The binder covered a patch on the addiction module toxin RelE from Bacteroidales where a short hydrophobic stretch of helix lay beside a loop bearing a tyrosine. Around them were two neighbouring aspartates, a lysine, several strand residues and a polar loop near the N terminus.

The target had this sequence: MKATSKKDNDIRELYFSDEFVKFYDMLQDKVKAKFEHTMDVIRTEYVLSTKFVKHLENTDLYEMRVSVSTNEYRTILFAVDDDNIILSKKILLLNGFLKKSTKDYNKQIKIAERILKDFEL

The starting design was an 89-residue minibinder: MSKYFDRVRGKVDDFGKLIIVVDLKMENLNEGDLDRLIELAKEFMRERGLEAEVEIWDDWLVIVSYQDVVFESEEELQRFLRELAEYLS

Here is the predicted structure of the unmutated complex.
Amino acid sequence: MKATSKKDNDIRELYFSDEFVKFYDMLQDKVKAKFEHTMDVIRTEYVLSTKFVKHLENTDLYEMRVSVSTNEYRTILFAVDDDNIILSKKILLLNGFLKKSTKDYNKQIKIAERILKDFEL
Amino acid sequence: MSKYFDRVRGKVDDFGKLIIVVDLKMENLNEGDLDRLIELAKEFMRERGLEAEVEIWDDWLVIVSYQDVVFESEEELQRFLRELAEYLS
Repeated sequence: MKATSKKDNDIRELYFSDEFVKFYDMLQDKVKAKFEHTMDVIRTEYVLSTKFVKHLENTDLYEMRVSVSTNEYRTILFAVDDDNIILSKKILLLNGFLKKSTKDYNKQIKIAERILKDFEL
Repeated sequence: MSKYFDRVRGKVDDFGKLIIVVDLKMENLNEGDLDRLIELAKEFMRERGLEAEVEIWDDWLVIVSYQDVVFESEEELQRFLRELAEYLS
């Protein structure tokens, strides 16, 4: 997991899994720019608009939401320091994907859970 | 045990800002109840000289005071949070 925290005024630190990095590296520049904006929101805003971050009910996971044109990108997040992301300083970005269907989404959640298990003690 | 929420948690971050999260029992709350909880939270903070943003996020009531807040101990913070919980009950 790579640390990506940049600044003294950031209230949260983002850590990227290898899975997320591989996904991110394949994105077009305009999509990367939207991801960078959304990640900066997570790094700097005390309260996270549901436009950008949503809790996944009945889980300890969250989704980061990035929309570009008609494409809806998702990244599964885990809050390290507290199960509530508002209170957490460290956030893991587990996997990223383009949302296509509910079946595919559920597959991505299982992938995220496996990535998290590999990092938990 | 409140019928409106499960617990109140909070911390003072590295920038001295007080962040509080109330885990709501949304199934027991209507829009009027949520509005009242927001106003009670604002009143509680105001009575203690703290300006706070208060809003509903997901199933949580979130309170952020941007003033520098100092508690002399973790026990003092936890007492503050318990008093808030009683106030919201």

All structures and outcomes here were computed, and none was checked by experiment.

The binder met RelE with four strands and their loops. Its I19, V21 and V62 between them covered the target's helical I86 and L87, while its D13, K17, I19, V64 and Y66 gathered around target Y46. Binder R7 and R9 formed salt bridges at the target's D82 and D83 pair, and binder W57 and W60 reached a region that included target Y62. Each mutant was made from the best design so far and compared with it.

R9K, in the binder's first strand, was predicted to be beneficial. The arginine had formed salt bridges with target D82 and D83 and rested against L87, and the lysine did the same. Both residues carry a positive charge on a long aliphatic stem, which suits acids lying next to a leucine, but the contacts did not reveal why lysine was preferred. The substitution was carried forward.

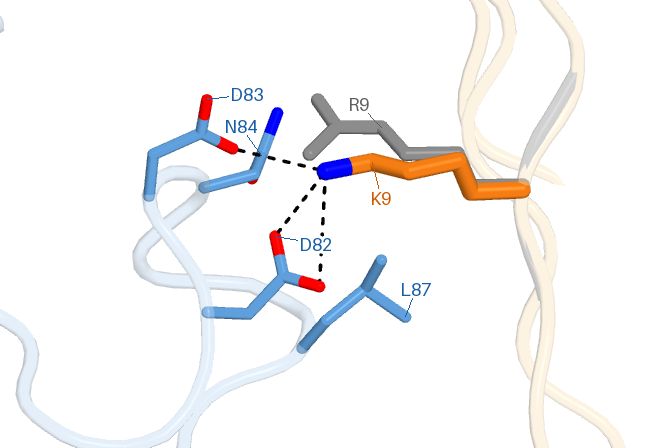
R9K with target D82, D83, N84 and L87, showing the old side chain in gray, the new one in orange and target residues in blue. The close-ups each come from a single predicted structure, whose polar contacts are dashed; the text goes by what most predictions agree on, which may be fewer bonds.

With K11M, further along that strand, predicted binding was weaker. The lysine had both lain against target L87 and hydrogen-bonded to its backbone. Methionine preserved the packing, but its side chain has no donor, and the missing hydrogen bond probably accounted for the decline. K11 stayed.

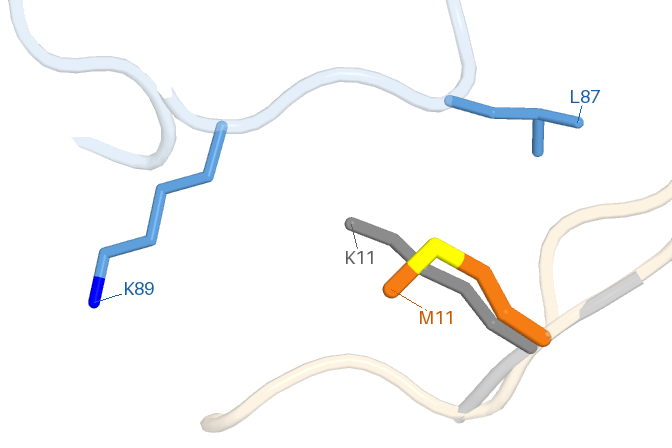
K11M beside target L87 and K89.

V64G, in the fourth strand, was far inferior by the score. Valine had sat against the ring of target Y46, and with glycine the binder could not be placed reliably on the target. Removing the side chain may have cost both that nonpolar contact and some strand stability, since valine favors strands and glycine loosens them.

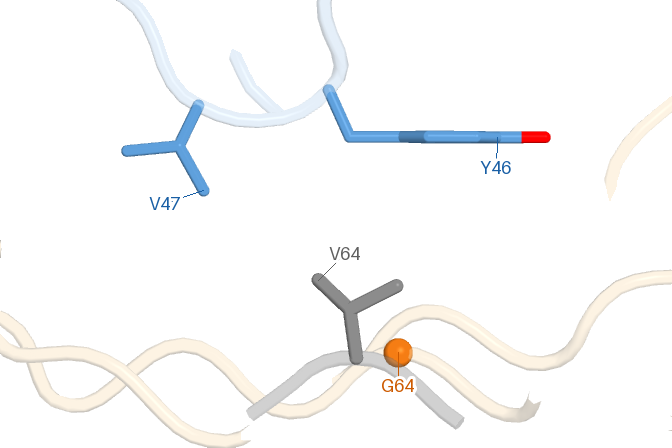
V64G beside target Y46 and V47.

Predicted affinity was much lower for D13I, in the first strand. The aspartate had touched target Y46 and made a hydrogen bond with it. The mutant gave no trustworthy model of the complex, so the cause could only be inferred: isoleucine offers surface to an aromatic ring, but has no polar group to pair with a tyrosine hydroxyl.

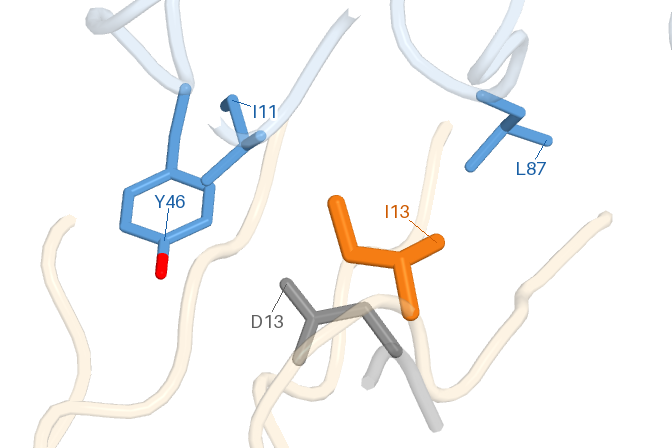
D13I with target I11, Y46 and L87.

V64N was predicted to be deleterious. Where valine had pressed against target Y46, asparagine only grazed Y46 and V47, and binder Y66 also lost its contact with the tyrosine. A short polar amide seemed a poor replacement for hydrocarbon beside this ring, and the valine remained.

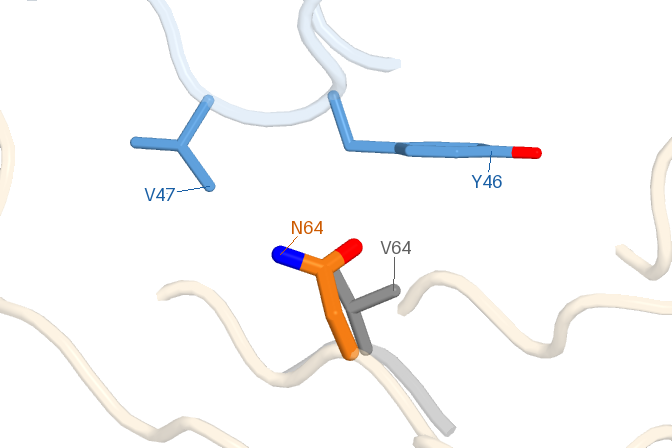
V64N near target Y46 and V47.

K9A made predicted binding much weaker. Alanine has neither the charge that had paired the lysine with target D82 and D83 nor the long stem that had met L87. No dependable bound arrangement emerged, which suggested that binder R7, the other partner of D83, could not secure this acidic spot alone.

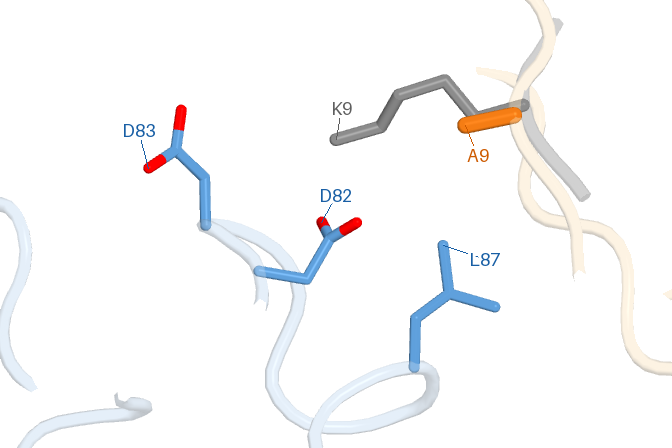
K9A with target D82, D83 and L87.

D14N, in the loop after the first strand, was inferior by the score. The salt bridge from the aspartate to target K89 gave way to a marginal contact. Elsewhere, binder V62 replaced E55 against target V47, and binder Y66 left target Y46. Because asparagine nearly matches aspartate in shape, the comparison pointed to the negative charge as the useful feature.

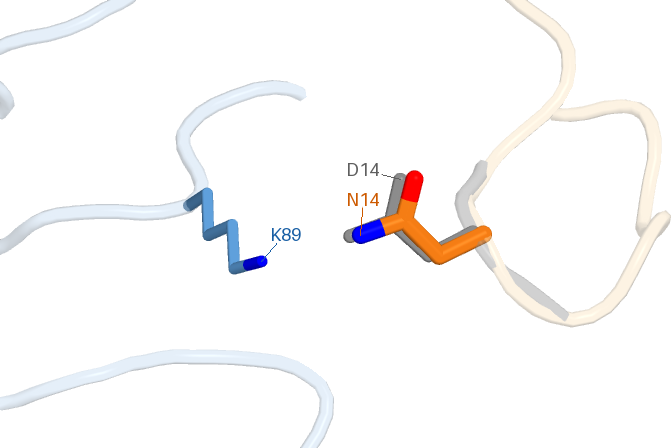
D14N beside target K89.

In the same loop, F15E was predicted to be strongly deleterious. The phenyl ring had lain across target D8, N9, D10 and I11, whereas the glutamate mutant could not be positioned with any certainty. It gave up a flat packing surface and put a negative charge near two target aspartates, so repulsion may have compounded the lost contact.

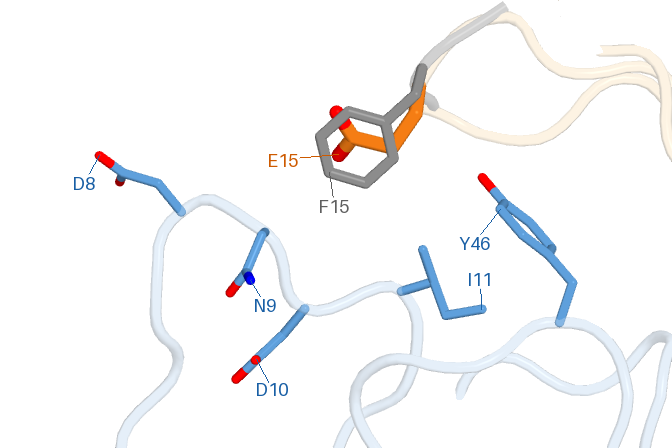
F15E with target D8, N9, D10, I11 and Y46.

K17E, in the second strand, gave much lower predicted affinity. Glutamate still lay against target Y46 and even added a hydrogen bond to it, while binder W57, W60 and V62 picked up target S49, I86 and V47, respectively. However, W57 lost target Y62, and binder D58 lost its hydrogen bond to target H55. These mixed changes did not explain so large a drop, although reversing a charge near the binder's own D13 and D14 may have contributed.

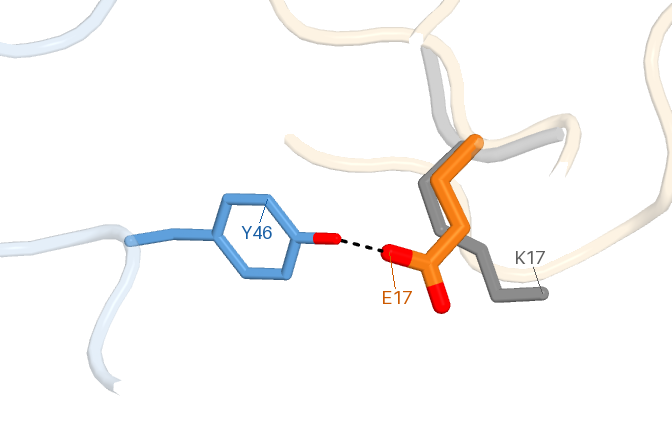
K17E beside target Y46.

V64M was predicted to be neutral. Methionine maintained the contact with target Y46 and extended to V47, while binder W57 and Y66 parted from target T50 and Y46, respectively. Taken with glycine and asparagine, this suggested that the position needed a nonpolar side chain but allowed some freedom in its shape. The best design so far retained valine.

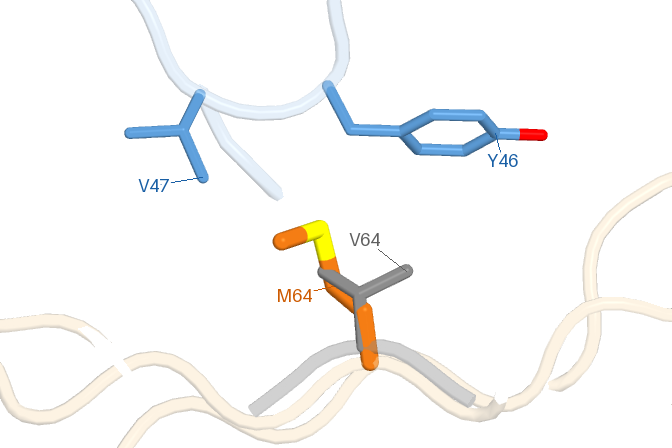
V64M with target Y46 and V47.

The K11Y mutant was far inferior by the score. Lysine had supplied packing and a backbone hydrogen bond at target L87, and tyrosine yielded no reliable complex. Although tyrosine can donate a hydrogen bond, its rigid, bulky ring probably could not deliver the donor to the spot that a flexible lysine reached.

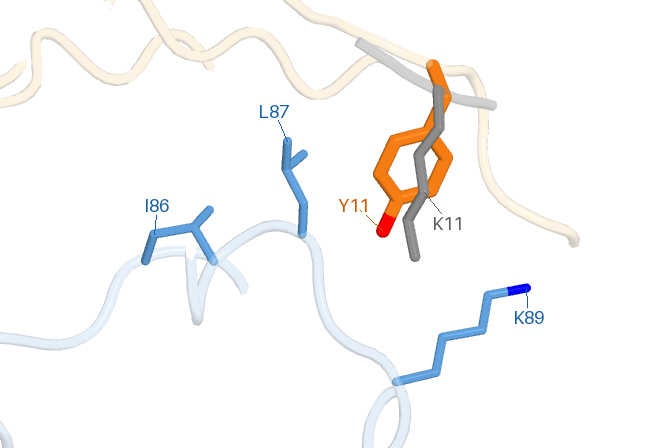
K11Y with target I86, L87 and K89.

Predicted binding was much weaker with K9H. Histidine still touched target L87, but both salt bridges to D82 and D83 disappeared, as did the contact between binder Y66 and target Y46. Histidine is shorter than lysine and mostly uncharged at neutral pH. As with alanine, the likely problem was the absence of a positive charge within reach of the acids.

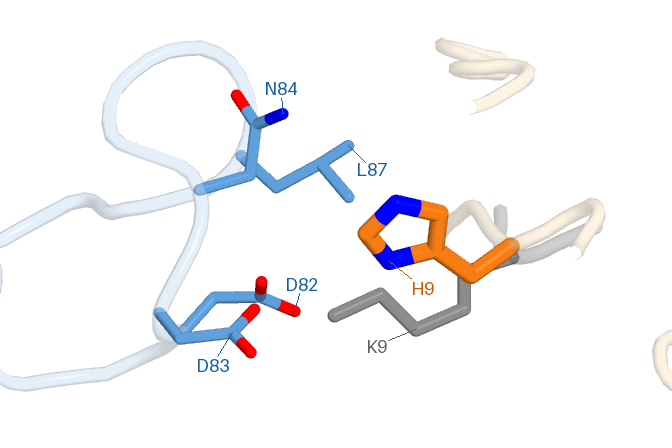
K9H with target D82, D83, N84 and L87.

Predicted affinity was higher with F15H. Of the four target residues under the phenyl ring, histidine stayed against N9 and I11, and it added a hydrogen bond to the backbone of D10. A ring with polar nitrogens plausibly suited this polar loop, without the negative charge that glutamate had brought. The gain came even though binder W57 lost target T50 and binder Y66 lost target Y46. F15H joined R9K in the best design so far.

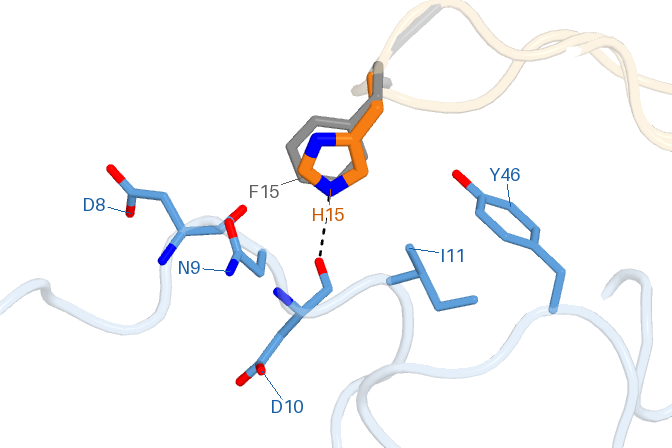
F15H with target D8, N9, D10, I11 and Y46.

D13Y was predicted to be strongly deleterious. In place of the aspartate's close, hydrogen-bonded fit with target Y46, there was no credible binding geometry to inspect. Tyrosine has a hydroxyl, but carries it much farther from the backbone. Together with isoleucine, it suggested that this site favored a compact acceptor, perhaps a charged one.

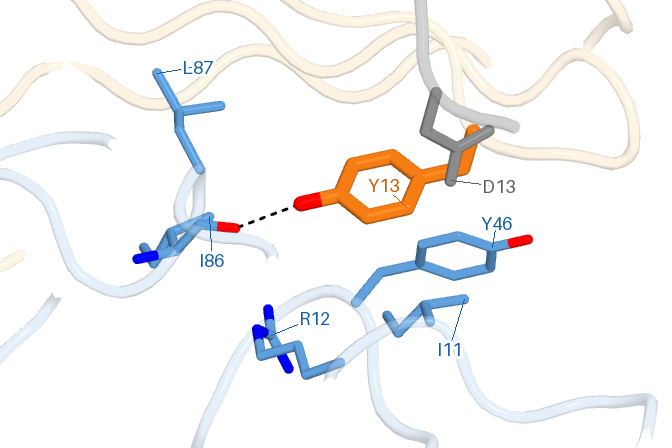
D13Y with target I11, R12, Y46, I86 and L87.

K11R left predicted affinity essentially unchanged. Arginine reproduced both the packing against target L87 and the hydrogen bond to its backbone, and binder W57 regained target T50. Unlike methionine or tyrosine, arginine shares lysine's flexible chain and positively charged donor, which appeared to be what this position required. It offered no clear advantage and was not adopted.

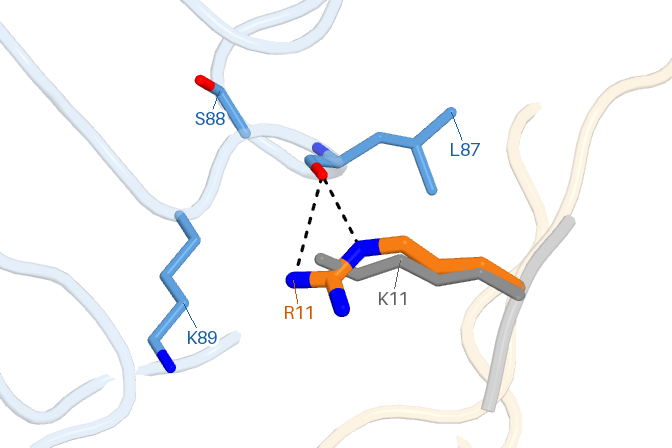
K11R with target L87, S88 and K89.

G10D, in the first strand, led to much weaker predicted binding. Glycine had only brushed target L87, so its contacts did not explain why the mutant lacked a well-defined placement. There may have been no room for a side chain, or an acid may have been unwelcome between binder K9 and K11. A position with little contact was not necessarily free to change.

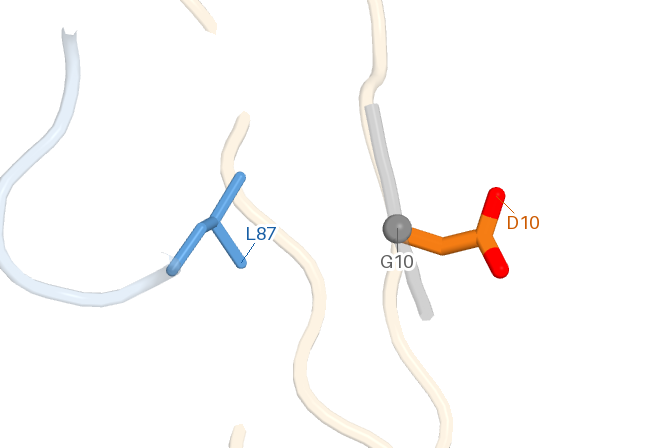
G10D beside target L87.

W57D, in the third strand, was about level by the score. Tryptophan had spread over target L48, V53, Y62, I85 and I86, while aspartate leaned on V47 and preserved the hydrogen bond to the L48 backbone. Binder D58 exchanged its hydrogen bond to target H55 for a salt bridge with K54 and contact with T50, and binder W60 took over from V62 at target I86. These adjustments may have offset the loss of the large ring. The substitution was not kept.

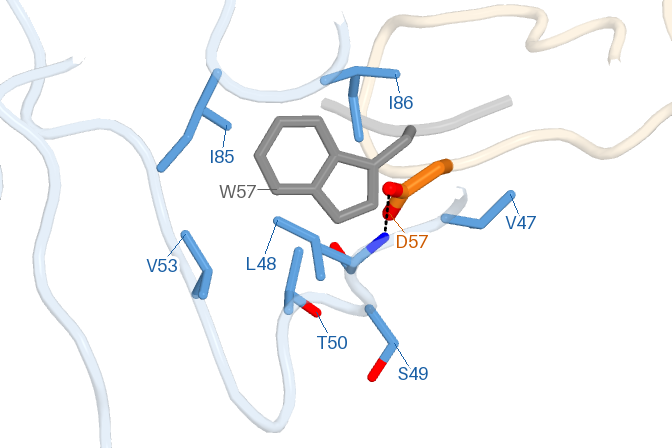
W57D with target V47, L48, T50, V53, I85 and I86.

W57T was far superior by the score. Like aspartate, threonine traded the tryptophan's broad contacts for target V47 and retained the hydrogen bond to the L48 backbone. Binder D58 now touched target T50 and shifted its hydrogen bond to the backbone of H55, while binder W60 gained target I85. Smaller size alone could not explain the result, since aspartate had been neutral. Threonine's branched, uncharged side chain may have better suited both the strand and the nearby target valine. The substitution was kept.

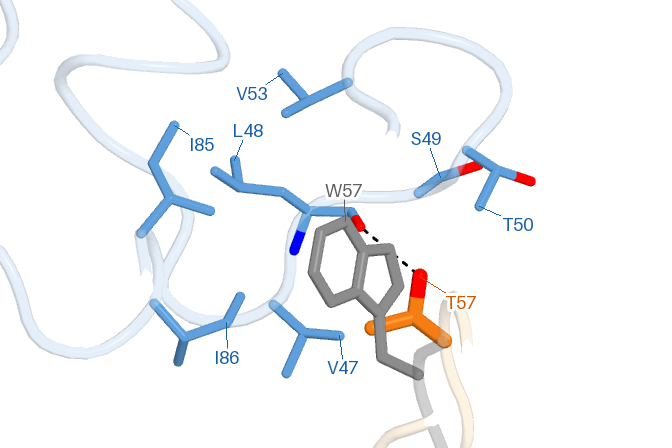
W57T with target V47, L48, T50, V53, I85 and I86.

The best design overall was R9K+F15H+W57T, which had a confidently modelled interface and much stronger predicted binding than the start. Its sequence was: MSKYFDRVKGKVDDHGKLIIVVDLKMENLNEGDLDRLIELAKEFMRERGLEAEVEITDDWLVIVSYQDVVFESEEELQRFLRELAEYLS

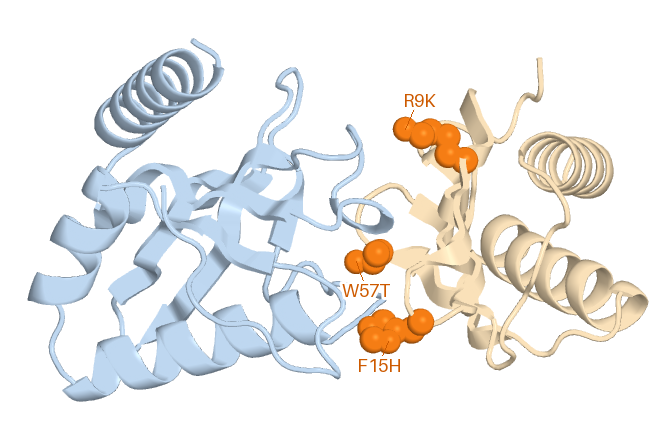
The whole final complex, with the target in pale blue, the binder in pale orange and the side chains of R9K+F15H+W57T as orange spheres.

The predictions favored a binder that covered the target's Y46, V47 and short helix with nonpolar side chains. In the best design, binder I19, V21, W60, V62 and V64 did this job, though only position 64 was varied, and there methionine served about as well as valine. Around this core, the preferred binder residues were lysine at 9 for target D82 and D83, lysine or arginine at 11 for the L87 backbone, aspartate at 13 for Y46, and aspartate at 14 for K89. Histidine at binder position 15 offered the target's N-terminal loop both a ring and a hydrogen bond, and threonine at 57 was favored over tryptophan or aspartate beside target V47 and L48.

The predictions disfavored removing the charges at binder positions 9, 11 and 14, placing bulky uncharged residues at 13, using glycine or asparagine at 64, and introducing acids at 10, 15 or 17. They appeared to reward well-matched charges and hydrogen bonds around a nonpolar core more than the sheer extent of contact.